# Minibinder mutations against a bacterial HEPN domain-containing protein

Target sequence: MTTREDNPQDWFLFGADRLRGADVLFQAQGVTYLGIEALHEAVERYLKGYLVSKEQKLERTHDLARLLERAMAFDDGFEPYTLLADDLTQRFRAQHYPGGDLTDVGADYEALRKKAGDLIDLILKLTPQKHSK

Starting binder sequence: FEGMTPERRRKMRARREARIVKLTAEIRDLKRQLERAPDTPENAGFIAFNKEALAEAQRNLANVRADLRELLS

Co-folded model of the target and the binder:
Amino acid sequence: MTTREDNPQDWFLFGADRLRGADVLFQAQGVTYLGIEALHEAVERYLKGYLVSKEQKLERTHDLARLLERAMAFDDGFEPYTLLADDLTQRFRAQHYPGGDLTDVGADYEALRKKAGDLIDLILKLTPQKHSK
Amino acid sequence: FEGMTPERRRKMRARREARIVKLTAEIRDLKRQLERAPDTPENAGFIAFNKEALAEAQRNLANVRADLRELLS
Repeated sequence: MTTREDNPQDWFLFGADRLRGADVLFQAQGVTYLGIEALHEAVERYLKGYLVSKEQKLERTHDLARLLERAMAFDDGFEPYTLLADDLTQRFRAQHYPGGDLTDVGADYEALRKKAGDLIDLILKLTPQKHSK
Repeated sequence: FEGMTPERRRKMRARREARIVKLTAEIRDLKRQLERAPDTPENAGFIAFNKEALAEAQRNLANVRADLRELLS
């Protein structure tokens, strides 16, 4: 099966894969930098899938705050996640290459993960799967 | 989906203005980090990553400014 950039469900497929990876890592090893990377990648893909479902052209960015701001143009329900989007983006950047400040990258991971899950649940509720026919 | 009410427009404006302030500060900080980083083989990945982060922040700022102009038109 060939995936397509203009199909929200393909973005959600890739997001779900990253989210499962983050959860497996957490269950096996607790908080890890790879787990933070995977969680960020999951949220990014879900937000991009949402924007594609609203027929938006995607921008080249890993900044979840930018993606969330675009999503808020369509639904105010995204407002509670503005701090999460900014926080997770900062954590992603801090651990992606040497030289960043790692002090708070893993802090409060379970709360971070829960809030990310709530955002993903909202995205899925607002992007119902279309029936074939 | 909620349509564009005057209240929603005010919220969107405020968020975009705040985002512009934050992106401007982010760009300043990234430029500072690149000025301070020694140009050595050990730092090559850090420098390349932060140059890409800077370019991304600059694109985001331009896009948020364009979105704000559209909202206010």

All structures and outcomes here were computed, so the comparisons of binding are predictions, not measurements.

## 1. N63Q

N63Q was predicted to make binding weaker. In the parent, the best design so far, Asn63 on helix 2 hydrogen-bonded to and lay against target Glu59. Glutamine carries the same amide one carbon farther out, which may have spoiled the fit, but the mutant could not be placed on the target with confidence.

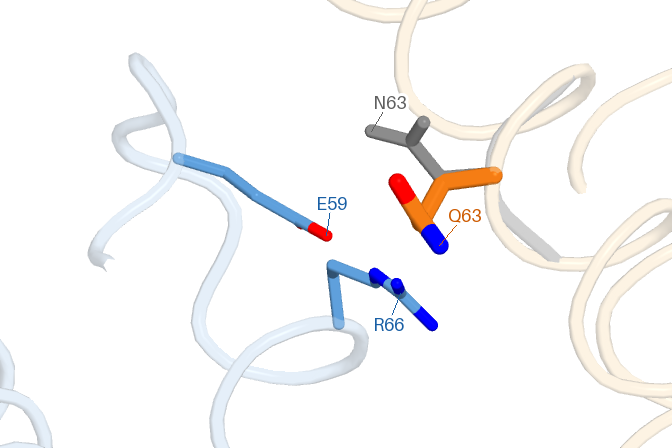
N63Q laid onto the parent's pose near target Glu59 and Arg66, with the old side chain gray, the new one orange and target residues blue. Here and below, any dashes link polar atoms that lie close in one sampled model; some don't hold up in repeat predictions, and the text doesn't count them.

## 2. E56S

Predicted affinity fell sharply following E56S. Glu56, on binder helix 2, had hydrogen-bonded to target Thr61 and the backbone of His62 and Asp63, and formed a salt bridge with target Arg93. Serine is uncharged and probably too short to reach into this loop. No reliable complex emerged.

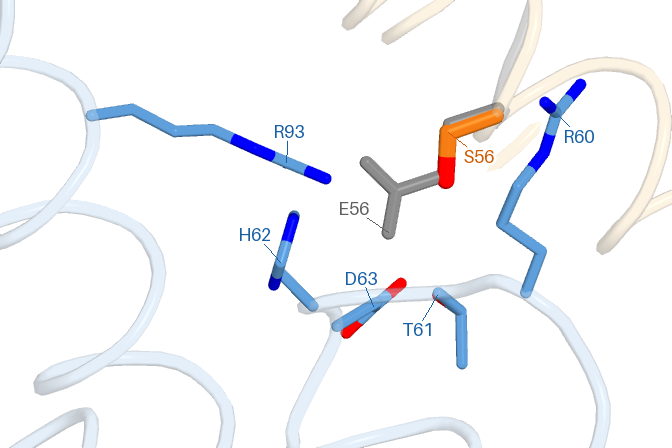
E56S laid onto the parent's pose near target Thr61, His62, Asp63 and Arg93.

## 3. K22Y

The K22Y mutant was expected to bind less tightly than the parent. Lys22, on binder helix 1, had formed a salt bridge with target Asp86. Losing that positive charge was a likely cause, although the mutant's position was uncertain.

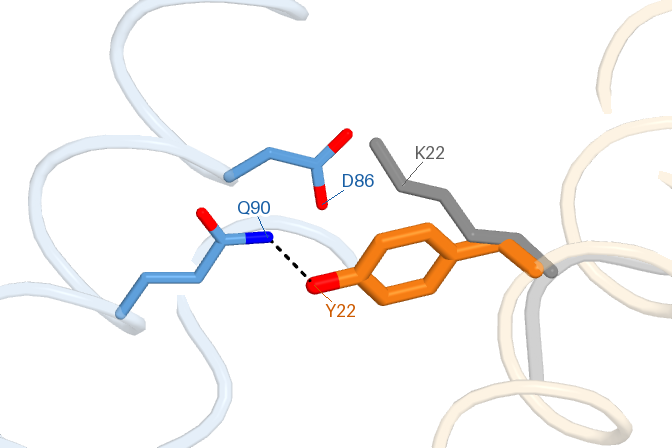
K22Y with target Asp86 and Gln90.

## 4. F1W/N63D

F1W/N63D made predicted binding much weaker and left no dependable model. The binder's N-terminal Phe1 had rested on target Phe74, and tryptophan added bulk there. Aspartate at binder position 63 would face the like charge of target Glu59. Either mutation could have been responsible.

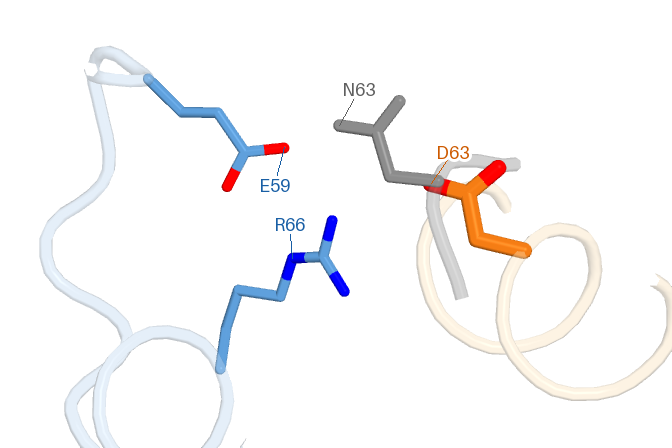
N63D with target Glu59 and Arg66.

## 5. E52T/R59F

Computed affinity decreased following E52T/R59F. On binder helix 2, Glu52 had only grazed target Arg60, while Arg59 had hydrogen-bonded to that residue's backbone despite their like charges. A phenylalanine side chain cannot make this bond, but with two mutations and an unsettled pose, the cause stayed open.

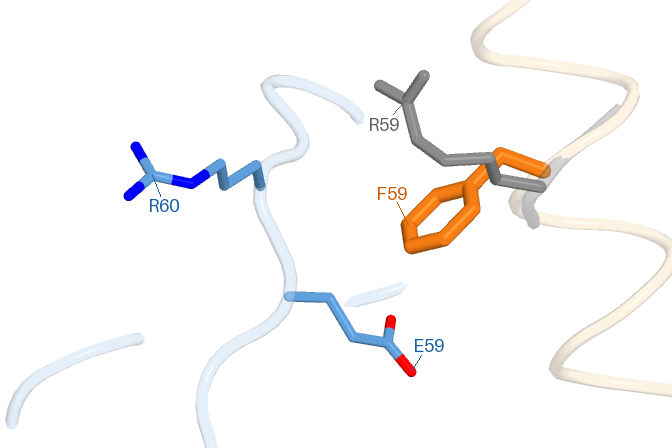
R59F with target Glu59 and Arg60.

## 6. E2D/E56M

The E2D/E56M mutant was predicted to bind far less tightly than the parent, and its placement was unreliable. E2D kept a negative charge on the binder's N-terminal loop, which had lain near target Asp76. Methionine offered length at binder position 56 but no carboxylate for the target's backbone NH groups, making it the likelier culprit given E56S.

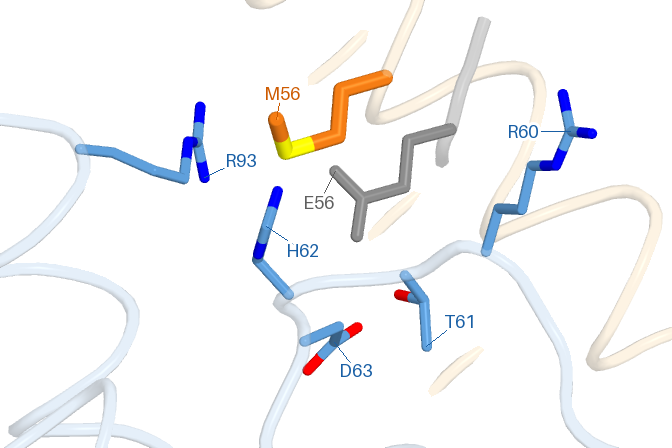
E56M with target Thr61, His62, Asp63 and Arg93.

## 7. F49Y/V64T

F49Y/V64T made predicted binding much stronger, and this mutant became the parent. Both mutations put a hydroxyl on helix 2. Binder Phe49 had packed against target His96 and Tyr97, whereas Tyr49 packed against Tyr97. Binder Val64 had leaned on target Arg66, which Thr64 only brushed.

The backbone of binder Gly45 and Phe46 gained hydrogen bonds to target Tyr97, while binder Arg15 lost its salt bridge to target Glu79. Better seating of helix 2 may have contributed, but neither mutation could be credited alone.

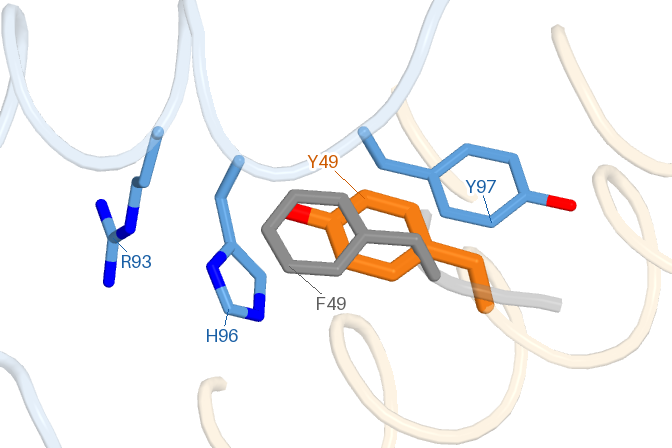
F49Y with target Arg93, His96 and Tyr97.

## 8. M12I/G45N

Modelled affinity dropped following M12I/G45N. Met12, on binder helix 1, had packed against target Ala73, but the shorter, branched isoleucine hardly reached it. Binder Asn45 made no lasting contact where glycine's backbone had bonded to target Tyr97. Binder Phe1 also left target Ala73 and Phe74. Either site could have accounted for the decline.

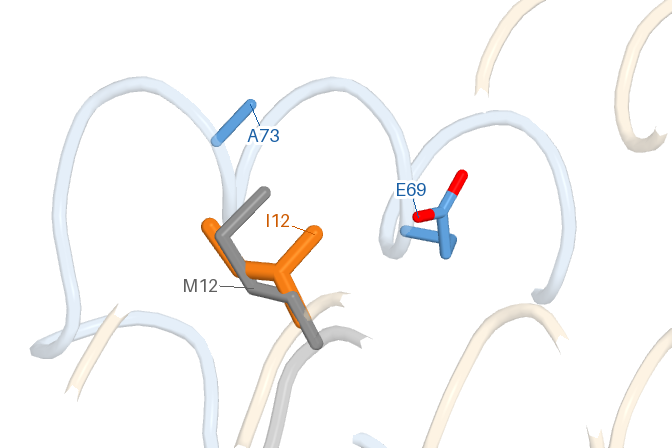
M12I with target Glu69 and Ala73.

## 9. R8M/E56Y

The R8M/E56Y mutant was expected to bind far less tightly than the parent. Arg8, on binder helix 1, had hydrogen-bonded to the backbone of target Met72 and Ala73 and paired with target Asp76. Methionine could do neither, and tyrosine replaced the binder carboxylate that held the target's Thr61–Asp63 loop. No trustworthy pose remained to separate the effects.

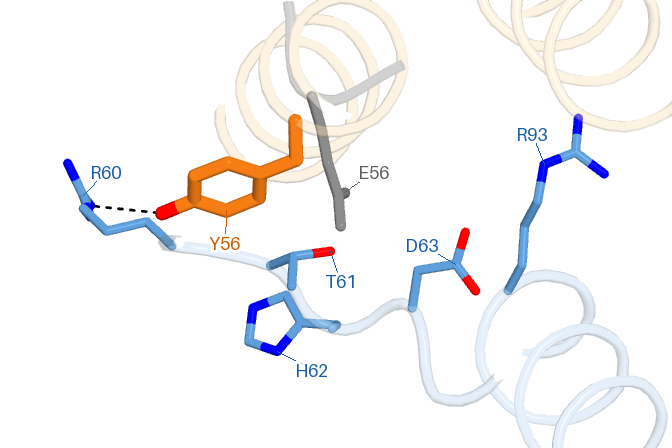
E56Y with target Thr61, His62, Asp63 and Arg93.

## 10. R8D

R8D weakened predicted binding. Binder Asp8 lost arginine's hydrogen bonds to the target backbone and put a negative charge beside target Asp76, presumably turning attraction into repulsion. Binder Glu56 regained a salt bridge to target Arg93, but this apparently did not compensate.

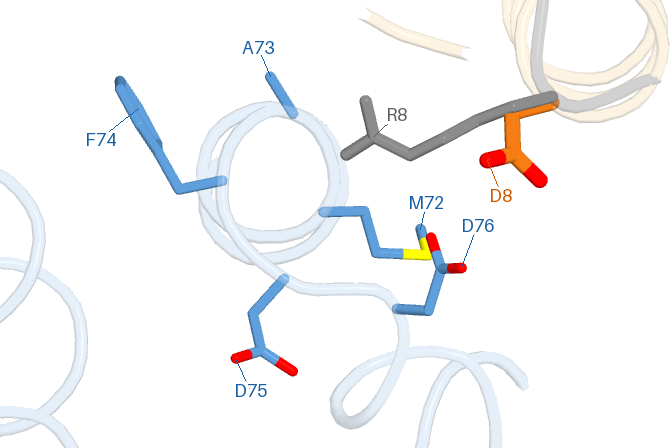
R8D with target Met72, Ala73 and Asp76.

## 11. M12R/R19W

Predicted affinity declined steeply following M12R/R19W, both on helix 1. Binder Arg12 kept the packing on target Ala73 and added a salt bridge to target Asp76, but binder Arg8 lost its hydrogen bonds to the target backbone. Binder Trp19 lay against target Ala65, giving up arginine's salt bridge to target Asp63. The lost polar contacts may have outweighed the additions, though neither mutation was tested alone.

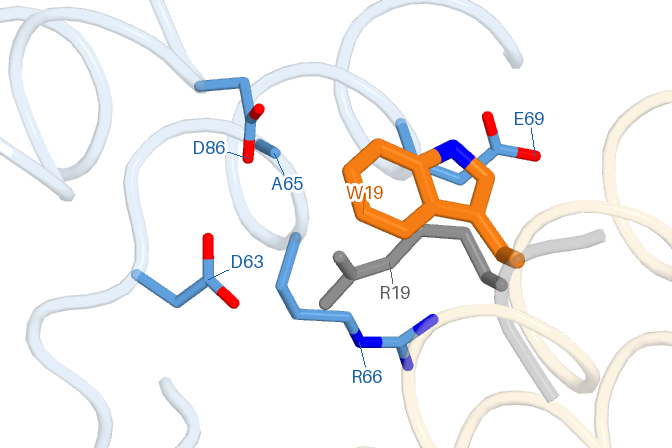
R19W with target Asp63, Ala65 and Glu69.

## 12. R16K

The R16K mutant was predicted to bind less tightly than the parent. Arg16, on binder helix 1, had both packed against target Glu69 and formed a salt bridge with it. Lysine kept the bridge but lost the packing and sat near the like-charged target Arg66. Binder Arg15 also lost its bridge to target Glu69. Arginine's reach and flat guanidinium group therefore seemed to matter beyond its charge.

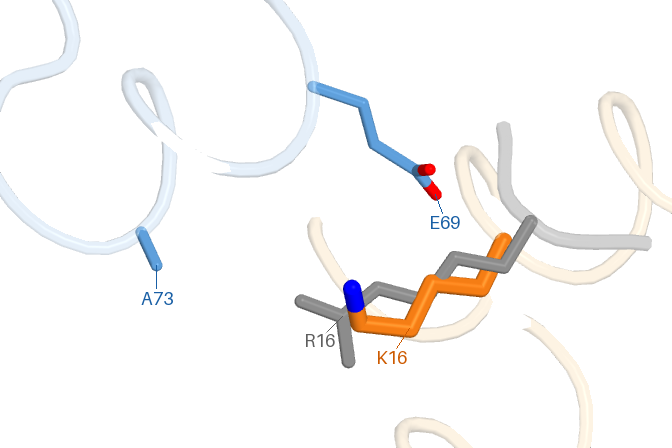
R16K with target Glu69 and Ala73.

## 13. E26A/E56H

E26A/E56H made computed binding much weaker, with no convincing placement of the binder. Alanine removed the salt bridge between Glu26, on binder helix 1, and target Arg93. Histidine at binder position 56 probably could not reproduce glutamate's hydrogen bonds to the target loop, so the separate cost of E26A was unknown.

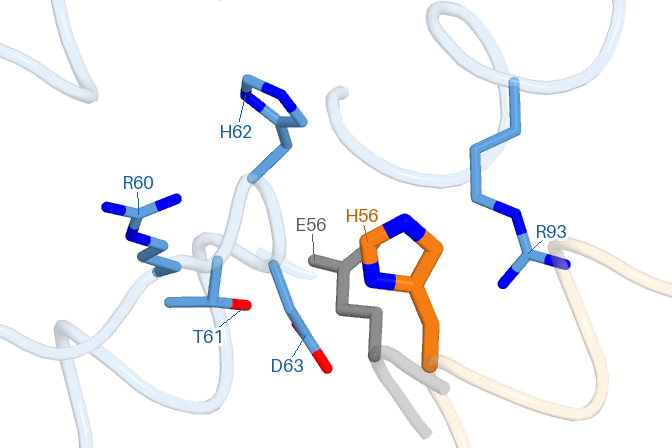
E56H with target Thr61, His62, Asp63 and Arg93.

## 14. R8H/N63E

Expected affinity decreased following R8H/N63E. Binder His8 kept the hydrogen bond to the backbone of target Met72 and packed on Ala73, but lost the salt bridge to target Asp76, which binder Lys11 took up. Binder Glu63 still lay against target Glu59, with like charges in place of a hydrogen bond. Both changes plausibly contributed.

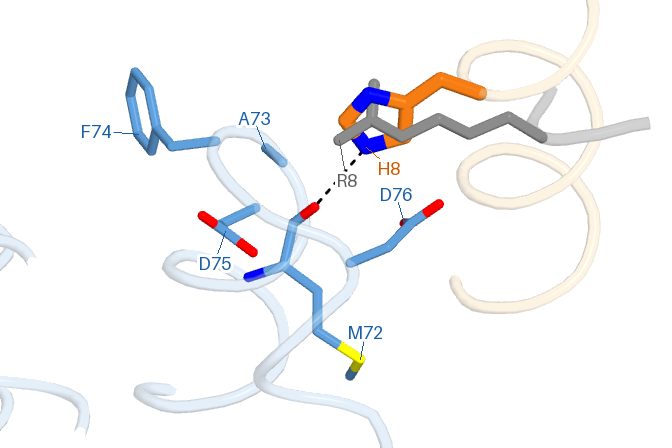
R8H with target Met72, Ala73 and Asp76.

## 15. R15Y

The R15Y mutant was predicted to bind more tightly and became the parent. Arg15, on binder helix 1, had paired with target Glu69 and touched Met72. Tyrosine gave up the salt bridge but packed against target Glu69, Met72 and Thr82, suggesting that this patch suited a broad ring. Binder Met12 also gained packing on target Met72, and binder Thr64 formed hydrogen bonds to target Arg66 and Glu69.

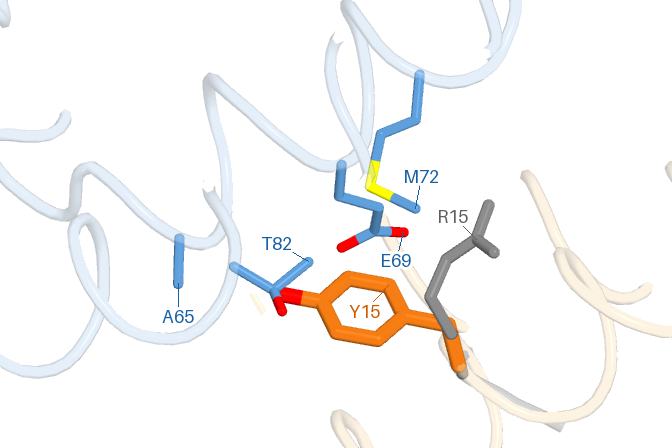
R15Y with target Glu69, Met72 and Thr82.

## 16. E56R

E56R made predicted binding much weaker, and the complex could not be modelled reliably. Binder Glu56 had accepted hydrogen bonds from the backbone of target His62 and Asp63. Arginine's side chain is a donor and would also bring positive charge toward target Arg93. As with the other replacements here, losing the carboxylate was the likely problem.

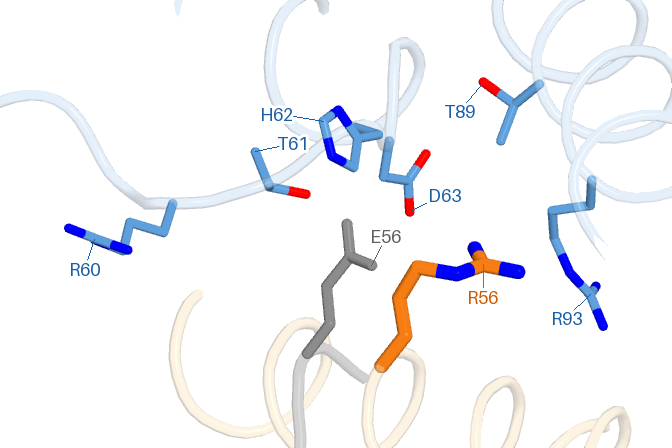
E56R with target Thr61, His62, Asp63 and Arg93.

## Final design

The best design carried R15Y/F49Y/V64T. It had a confidently modelled interface and was predicted to bind much more tightly than the starting binder.

Final binder sequence: FEGMTPERRRKMRAYREARIVKLTAEIRDLKRQLERAPDTPENAGFIAYNKEALAEAQRNLANTRADLRELLS

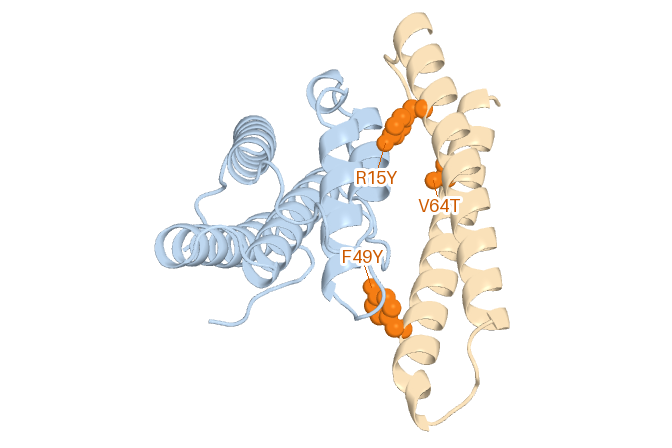
The whole final complex, with the target pale blue, the binder pale orange and the side chains that differ from the start as orange spheres.

## What the predictions favored for this target

On binder helix 2, the predictions most clearly favored Glu56, whose carboxylate held the target's Thr61–Asp63 loop. Every mutant lacking it fared much worse, including the single substitutions to serine and arginine. They also favored Asn63 against target Glu59, and Tyr49 and Thr64 as a pair, facing target His96/Tyr97 and Arg66/Glu69 respectively.

On binder helix 1, they favored positive side chains opposite the target's acids: Arg8 at Asp76 and the neighboring backbone, Arg16 at Glu69, and Lys22 at Asp86. Binder position 15 was the exception, where tyrosine's packing around target Met72 was preferred to arginine. Binder Met12, Arg19, Glu26, Gly45 and Arg59 also made contacts, but were changed only in double mutants, so the case for keeping them was less direct.

The predictions argued against removing the carboxylate at binder position 56, placing acids beside target Asp76 or Glu59, and assuming that similar side chains were interchangeable, since both N63Q and R16K lowered predicted affinity.